Side-chain replacements in an antibody Fv designed against an HTH arsR-type protein

The target was a bacterial HTH arsR-type domain-containing protein, possibly represented by a single domain.

Target sequence: MDGDLFKAIGDATRRTILDELTEKDGQTLFEICGRLTMKHGSTSSRQAISQHLAMLEQAGLVRTRRQGRYKFHHIDTSPLRSIVERWPIDREEPNP

Starting Fv, numbered sequentially along each chain: VH: QVQLQQSGAELVRPGASVTLSCKASGYSLIDLILHWVKQTPVHGLEWIGTIDIEEDIEAYNQKFKGKAILTAGKSSSTAYMELRSLTSEDSAVYYCTGFDFVHIYWGQGTLVTVSA VL: DVVMTQTPLSLPVSLGDQASISCRSSQSLVHSNDLTFLHWYLQKPGQSPNLLIYKVSNRASGVPDRFSGSGSGTDFTLKISRVEAEDLGVYFCSQIGELSITFGGGTKLEIK

Predicted complex (target, then binder):
């Protein structure tokens, strides 16, 4: 579990995908490929980007939903909570 | 070098069916969004349908639903279009074209002639 | 369901003239998702369409700089600064959507 999360965020393309999904959640592979190509100059193949999305999904950072014939990819940052809980940014006491 | 190689010209009778093929070489078919296009002098270039093997999706122009059936063989790197219940209005040049967000690839076209 | 409307249908020219071809879409090609896959083709008799301009304004490999593309939103233009004999033929605009490709009706560039 922990290795999957760190591996998933360790790649620049996968971080760029997460950034794009943060800007607009719920994208198809077509939309993600288009944004990576036009905004970021990506030369990655569709299969390579699909593999990146699968790795992000395996790490829990992306969830998919089908609506009609389309598959939409949604960002889920909840797994990143384990990092902040393990290494807190600011030690503020939570209200019990 | 990426090539889309289409099957040869067809001379067929009304009421028959025909299957046209489009083979990708130098590239994986799974990396292409593949469109089929009809060209006639009267209507110009008309979109028939689209197949996306990676996403397991097919879409059709409503005009061609029931007329055209799109399939693909991943291992053979070949896309297929079946045209059913042919009439003289189906006589045309048919193209396959593939899009990978970087380049657009066109097959050479397949002439279908429907003649009694 | 994007409809592409291309004008004029016929464009008679003399060699050396400037030519301009318009293509309009029924929906904004830029607004909906930052993606604009609007392309221009030249088709000569007996040939498949040859790509001239991709993504609105980028010349394909080997295309002379007398060809230029421009536009945004719903209005797009192909210009030829000085028409040569090899430029004669039928020009098409197209857009690539998520699960479709649609085309303008074509413009025949011909000698008057």
């Amino acid at each position: 579990m922990d290795g999957d999360l760190f591996k998933a965020i360790g790649d620049a393309t996968r971080r760029t995908i997460l950034d794009e999904l943060t800007e607009k959640d719920g994208q198809t592979l077509f939309e993600i490929c288009g944004r990576l190509t036009m905004k970021h100059g990506s030369t990655s193949s569709r299969q390579a980007i699909s593999q990146h999305l699968a790795m992000l999904e395996q790490a829990g950072l992306v969830r998919t939903r089908r609506q009609g014939r389309y598959k939409f990819h949604h960002i889920d940052t909840s797994p990143l909570r384990s990092i902040v809980e393990r290494w807190p940014i600011d030690r503020e006491e939570p209200n019990p | 070098q990426v090539q889309l190689q289409q099957s040869g010209a067809e001379l067929v009778r009304p009421g028959a069916s025909v299957t046209l093929s489009c083979k990708a070489s130098g590239y994986s078919l799974i990396d292409l969004i593949l469109h089929w296009v009809k060209q006639t002098p009267v209507h110009g270039l008309e979109w028939i349908g689209t197949i996306d093997i990676e996403e397991d999706i097919e879409a059709y122009n409503q005009k061609f639903k029931g007329k055209a059936i799109l399939t693909a063989g991943k291992s053979s790197s070949t896309a297929y279009m079946e045209l059913r219940s042919l009439t003289s209005e189906d006589s045309a040049v048919y193209y396959c074209t593939g899009f990978d967000f970087v380049h657009i690839y066109w097959g050479q076209g397949t002439l279908v002639t429907v003649s009694a | 369901d994007v409809v592409m409307t291309q004008t004029p249908l016929s464009l008679p020219v003399s060699l050396g003239d400037q030519a301009s071809i318009s293509c309009r879409s029924s929906q904004s090609l830029v607004h909906s998702n930052d993606l604009t896959f609007l392309h221009w083709y030249l088709q000569k008799p007996g040939q498949s369409p040859n790509l001239l301009i991709y993504k609105v304004s980028n010349r394909a490999s080997g295309v002379p700089d007398r060809f230029s593309g421009s536009g945004s939103g719903t209005d797009f233009t192909l210009k030829i600064s000085r028409v040569e004999a090899e430029d004669l033929g039928v020009y098409f605009c197209s857009q690539i959507g998520e699960l479709s490709i649609t085309f303008g009706g074509g413009t025949k560039l011909e000698i008057k």

All structures and changes in binding were predicted by a computational model, and none was measured.

1. The first trial made the replacement L99Y in light-chain CDR-L3, where the leucine rested against target Y70. Next to the baseline, at this point the starting design, the variant was predicted to bind about equally well. Tyrosine kept the same partner, suggesting that an aliphatic or an aromatic side chain could cover Y70. The replacement was not retained.

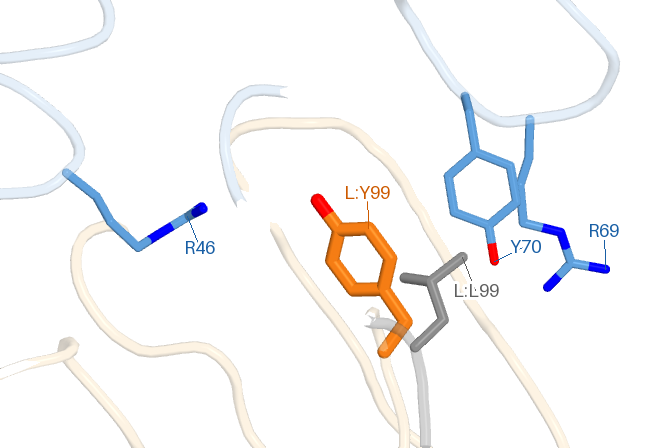
Light-chain L99Y near target R46, R69 and Y70, with the old side chain gray, the new one orange and target residues blue, as in all close-ups. Here and below, any dashes link polar atoms that lie close in one sampled model; the discussion ignores those that don't recur across predictions.

2. Light-chain L35, in CDR-L1, lay against target F30, G34 and M38. After L35N, the Fv was expected to bind much as before, and the baseline stood. The polar asparagine kept only M38, and heavy-chain E58 and K65 lost their interactions with target R69. The contacts did not explain why the reduced nonpolar coverage was tolerated.

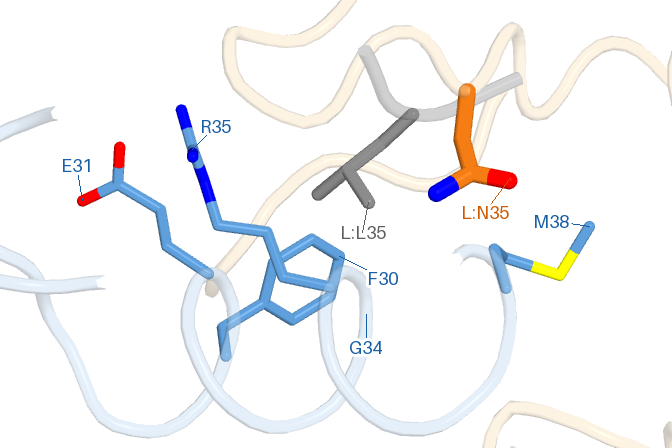
Light-chain L35N with target F30, E31, G34, R35 and M38.

3. Light-chain E98, in CDR-L3, hydrogen-bonded to target T28 and contacted T28, F30 and Y70, close to the like-charged target E31. The model marked E98N as a probably neutral change, and it was set aside. Asparagine removed the charge pairing while keeping the hydrogen bond and both aromatic neighbours. Heavy-chain D31 gained a bond to the target R46 backbone and heavy-chain F99 met target F30, while heavy-chain E58 and K65 left target R69. These shifts may have offset one another.

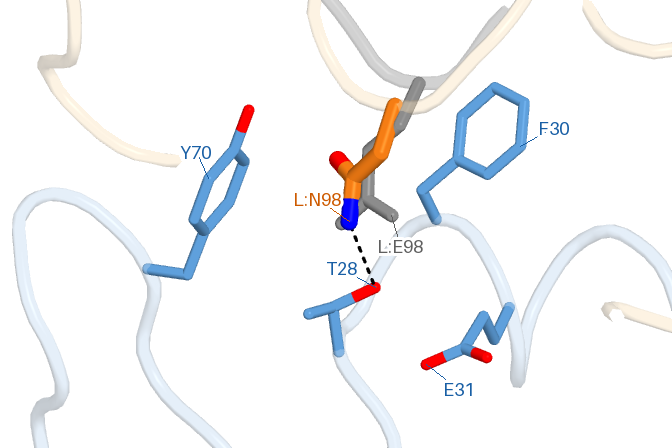
Light-chain E98N with target T28, F30, E31 and Y70.

4. Heavy-chain E58, in CDR-H2, bonded to target R69 through its own backbone. The E58Y variant was computed to engage the target about as strongly as the baseline, which was kept. Tyrosine found no lasting partner, and heavy-chain K65 no longer sat near the like-charged R69. The bond was apparently dispensable, or its loss was balanced by reduced repulsion.

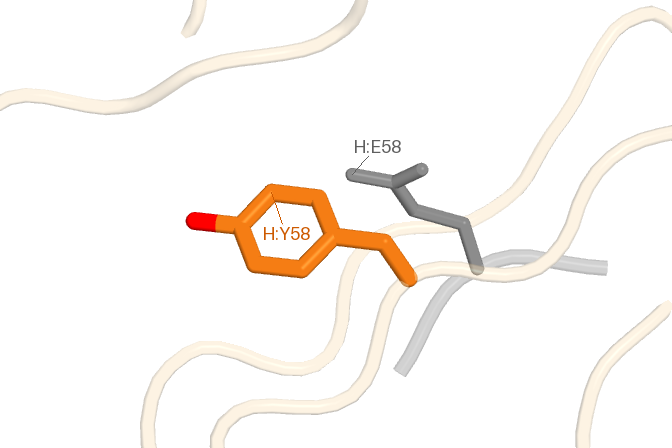
Heavy-chain E58Y, with no target residue near enough to draw.

5. Light-chain E98, the hydrogen-bond partner of target T28, was next changed to phenylalanine. Judged against the baseline, the predicted hold of E98F was neither firmer nor looser, so glutamate stayed. The ring contacted target T28, F30 and Y70 without the bond. Heavy-chain I57 also reached target Y70, and heavy-chain K65 left target R69. Together with E98N, this suggested that neither the charge nor the hydrogen bond was essential.

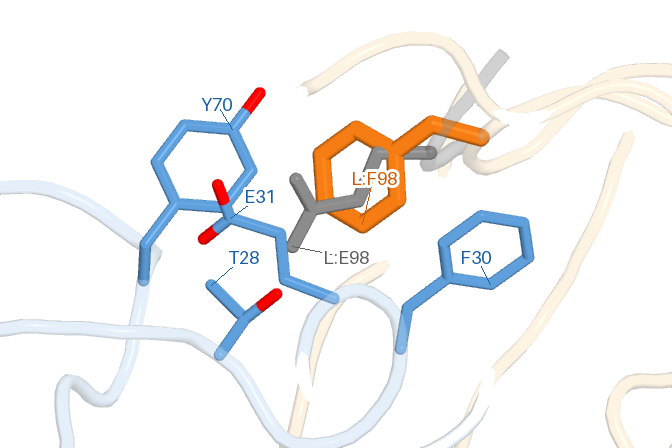
Light-chain E98F with target T28, F30, E31 and Y70.

6. Light-chain T36, in CDR-L1, only grazed target M38. Next to the baseline, the T36L variant was predicted to bind better, and it became the new baseline. Leucine made equally marginal contact with M38, and heavy-chain E58 and K65 lost their interactions with target R69, as they had in neutral trials. The contacts therefore did not account for the gain, though an effect on loop shape was possible.

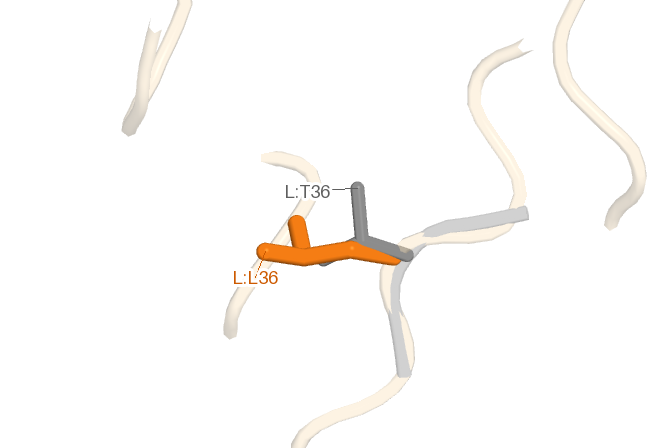
Light-chain T36L, with no target residue within drawing range.

7. Heavy-chain E54, in CDR-H2, lay against target S50 and hydrogen-bonded to it. After E54L, the Fv was expected to bind far more tightly, and the variant, which also carried light-chain T36L, became the baseline. Leucine gave up the bond but contacted target L29, R46, Q47 and S50. Heavy-chain I30 gained a backbone bond to target R46, and light-chain L35 exchanged target F30 for R35. Burying a carboxylate costs hydration that one hydrogen bond may not repay. Leucine probably avoided that cost while fitting against L29 and the aliphatic portions of R46 and Q47.

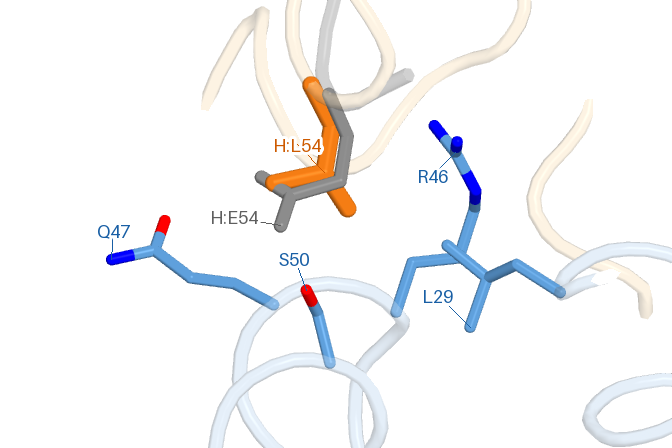
Heavy-chain E54L with target L29, R46, Q47 and S50.

8. Light-chain N33, in CDR-L1, had no persistent contact with the target. N33D was assessed as probably neutral for binding and was not adopted. Aspartate likewise found no partner, while heavy-chain I57 lost contact with target R69. The added charge was presumably too far from the target to matter.

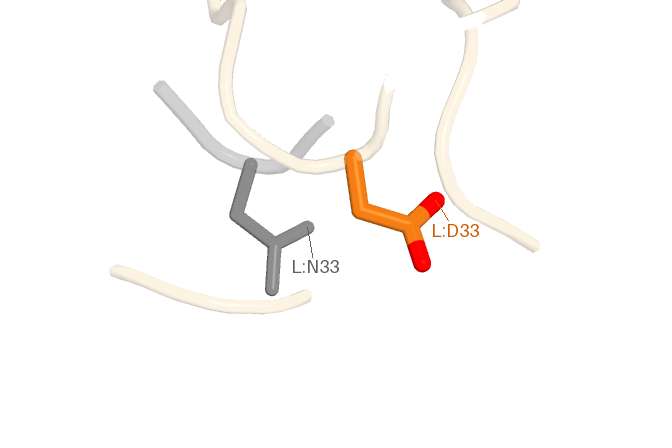
Light-chain N33D, with no target residue close enough to appear.

9. The neighbouring light-chain S32 brushed target R35. The S32V variant engaged the target about as strongly as the baseline in the model, and serine was kept. Valine made no consistent contact, although light-chain L35 picked up target M38. The position seemed too peripheral for a nonpolar group to help.

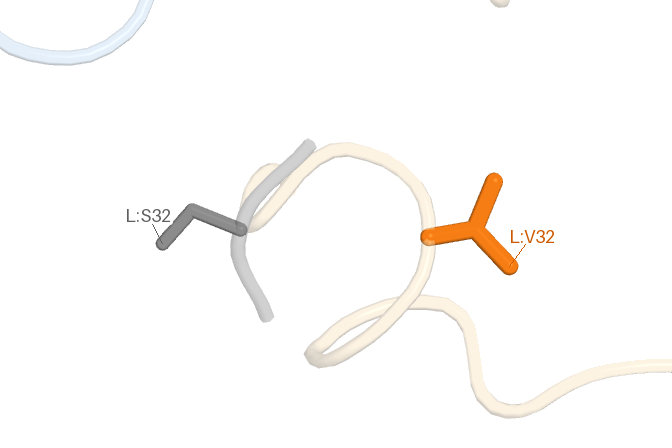
Light-chain S32V, with the old binder superimposed on the new pose and no target residue near enough to draw.

10. Light-chain D34, in CDR-L1, had formed a salt bridge with target R35 in the starting design, but in the current baseline it only skimmed target M38. The computed hold of the D34S variant was neither firmer nor looser, leaving the baseline unchanged. Serine lightly touched target R35 and M38, and light-chain L35 lost contact with target E31. An intermittent salt bridge plausibly contributed little.

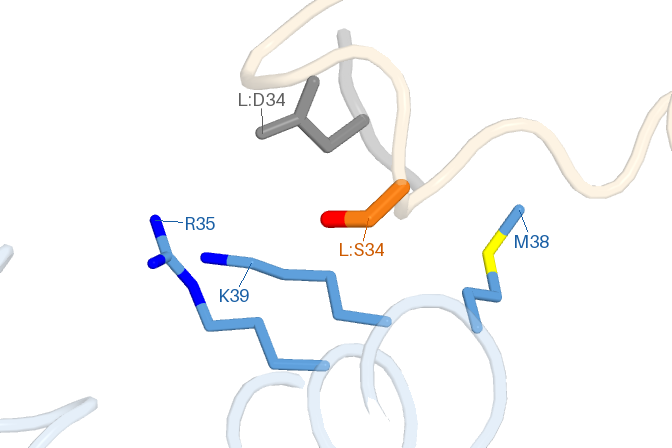
Light-chain D34S with target R35, M38 and K39.

11. Heavy-chain E55, in CDR-H2, leaned on target L29. Next to the baseline, the E55V variant was predicted to bind equally well, and it was not carried forward. Valine preserved the contact, which suggested that glutamate served here through its methylene groups more than its charge.

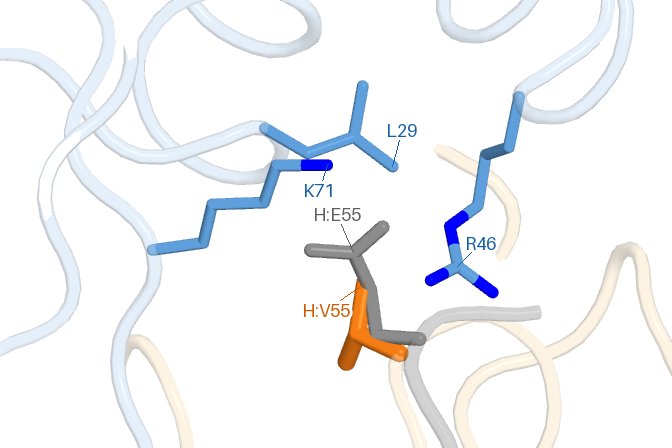
Heavy-chain E55V with target L29, R46 and K71.

12. The same heavy-chain glutamate, still against target L29, was then shortened to aspartate. After E55D, the Fv was expected to bind more loosely, and the replacement was rejected. Aspartate only grazed target L29 and R46. Glutamate and valine could both offer hydrocarbon surface to L29, whereas aspartate probably offered too little and held its charge too near that nonpolar side chain.

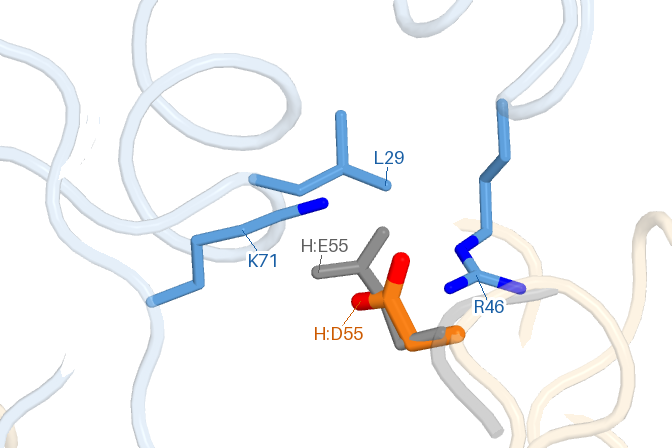
Heavy-chain E55D with target L29, R46 and K71.

13. Heavy-chain L32, in CDR-H1, made glancing contact with target R46. The model classed L32D as a probably neutral change, and leucine remained. Aspartate was just as marginal and formed no salt bridge. Heavy-chain I30 lost its backbone bond to R46, and light-chain L35 left target E31. An opposite charge near an arginine seemed of little use without the geometry to pair with it.

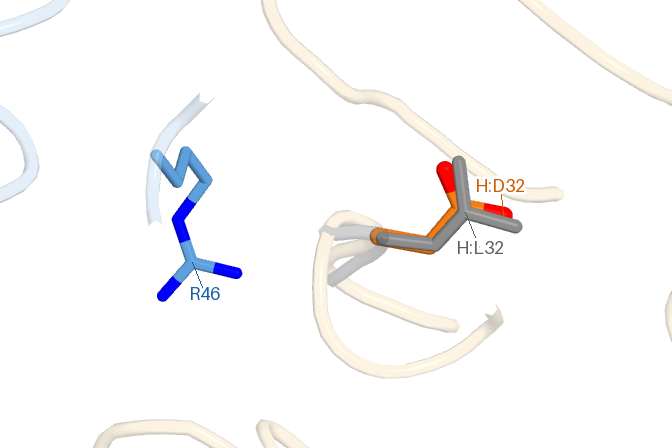
Heavy-chain L32D with target R46.

14. Light-chain G97, in CDR-L3, lay at the fringe of target F30. The G97L variant was computed to engage the target about as strongly as the baseline and was not kept. Leucine itself still only brushed F30. Around it, light-chain I96 reached target F30, light-chain F37 reached target G34, and heavy-chain A59 took over from I57 against target R69. The added bulk appeared to rearrange contacts without net benefit.

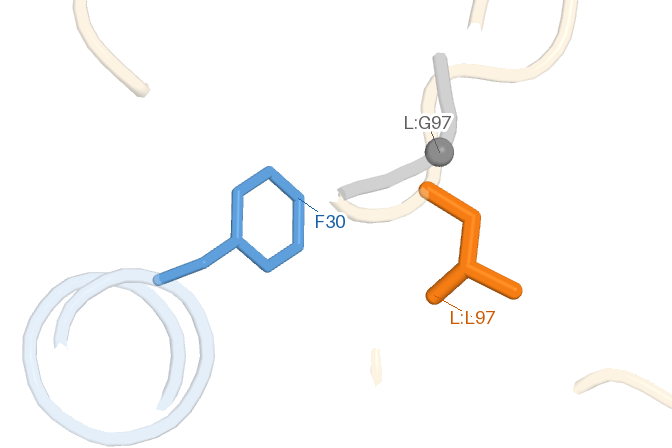
Light-chain G97L with target F30.

15. Heavy-chain I30, in CDR-H1, bonded through its backbone to target R46 and rested on target Q47. Against the baseline, the predicted hold of I30D was essentially unchanged, and isoleucine stayed. Aspartate kept only faint contact with both residues, so, as L32D had suggested, the backbone bond was probably not critical.

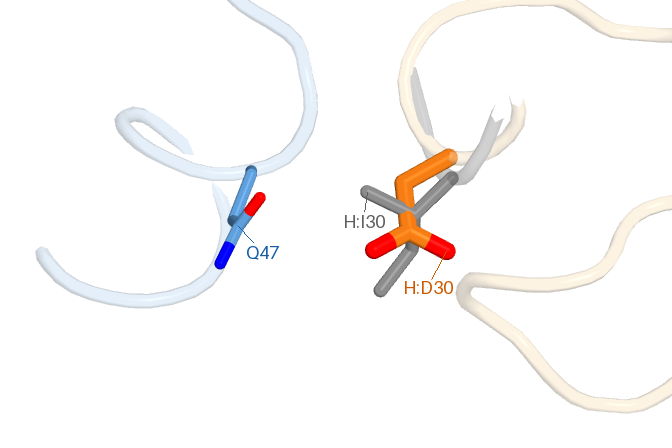
Heavy-chain I30D with target Q47.

16. Heavy-chain V102, in CDR-H3, just reached target T37. Next to the baseline, the V102Q variant was predicted to bind better, and it became the new baseline, adding to the two earlier replacements. Glutamine hydrogen-bonded to the backbone of target S42 and lay against target T43. Its length and amide group probably let it engage polar atoms in this target loop, which the short, nonpolar valine could not do.

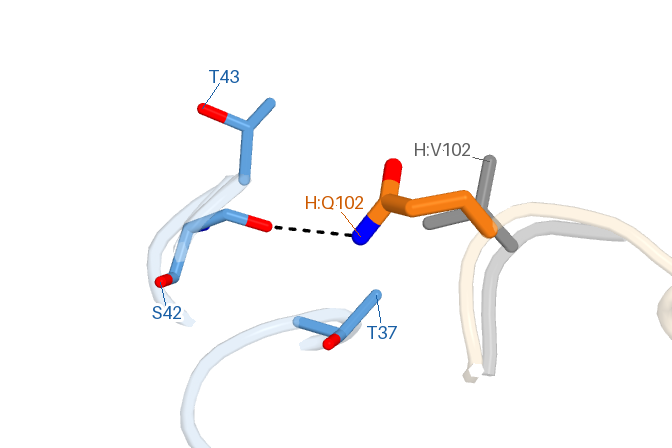
Heavy-chain V102Q with target T37, S42 and T43.

17. Heavy-chain D31, in CDR-H1, hydrogen-bonded to the backbone of target Q47. After D31N, the Fv was expected to bind as before, and the baseline was retained. Asparagine kept the bond, though heavy-chain Q102 lost contact with target T43. The interaction seemed to depend on a short polar side chain and not on its charge.

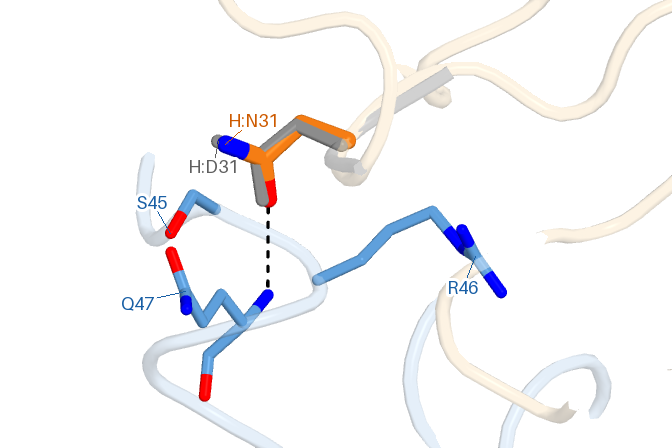
Heavy-chain D31N with target S45, R46 and Q47.

18. Heavy-chain I30, whose backbone still bonded to target R46, was changed to its isomer leucine. I30L was assessed as probably neutral for binding and was not adopted. Leucine kept the bond and added contact with target Q47, while heavy-chain L54 lost target L29 and light-chain D34 lost target K39. Taken with I30D, the result suggested that side-chain identity mattered little here.

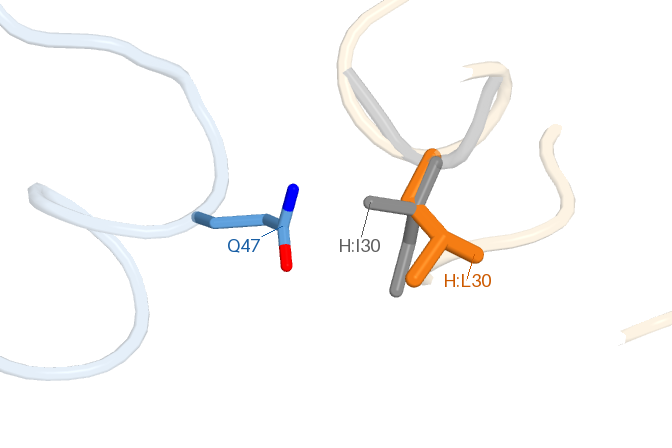
Heavy-chain I30L with target Q47.

The best design combined light-chain T36L with heavy-chain E54L and V102Q. Its interface was modelled with confidence, and it was predicted to bind far better than the starting Fv.

Final sequence: VH: QVQLQQSGAELVRPGASVTLSCKASGYSLIDLILHWVKQTPVHGLEWIGTIDILEDIEAYNQKFKGKAILTAGKSSSTAYMELRSLTSEDSAVYYCTGFDFQHIYWGQGTLVTVSA VL: DVVMTQTPLSLPVSLGDQASISCRSSQSLVHSNDLLFLHWYLQKPGQSPNLLIYKVSNRASGVPDRFSGSGSGTDFTLKISRVEAEDLGVYFCSQIGELSITFGGGTKLEIK

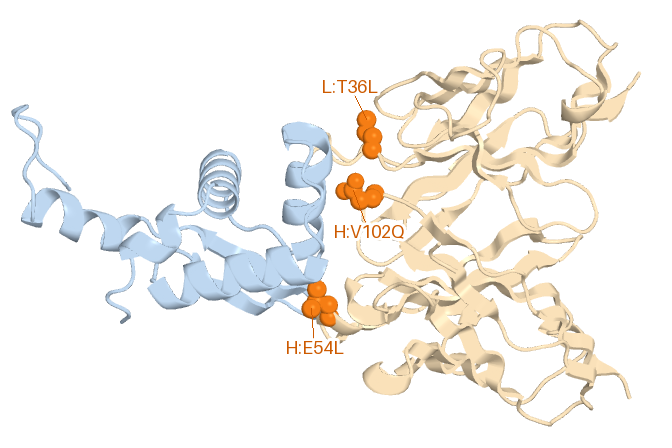
The final complex, with the target pale blue, the binder pale orange and the side chains differing from the start shown as orange spheres.

The predictions favored an interface built around target F30 and R46. Heavy-chain I33, F99 and F101 and light-chain L35, F37 and E98 surrounded F30, while R46 formed a salt bridge with heavy-chain D52 and contacted heavy-chain I33, L54 and F101. Of these, heavy-chain I33, D52, F99 and F101 and light-chain F37 were never varied, so their importance rested on the modelled structure alone.

The clearest predicted preference was for leucine over glutamate at heavy-chain 54, against target L29, R46 and S50. Glutamine was favored at heavy-chain 102, within reach of the target S42 backbone, and leucine at light-chain 36, for reasons that remained unclear. Heavy-chain 55 was best served by enough hydrocarbon to meet target L29, and heavy-chain 31 accepted either short polar residue tried against the target Q47 backbone. Light-chain 98 and 99 tolerated varied side chains beside target Y70. The predictions argued against glutamate at heavy-chain 54 and aspartate at heavy-chain 55, and gave no reward for adding charge or bulk that found no partner on the target.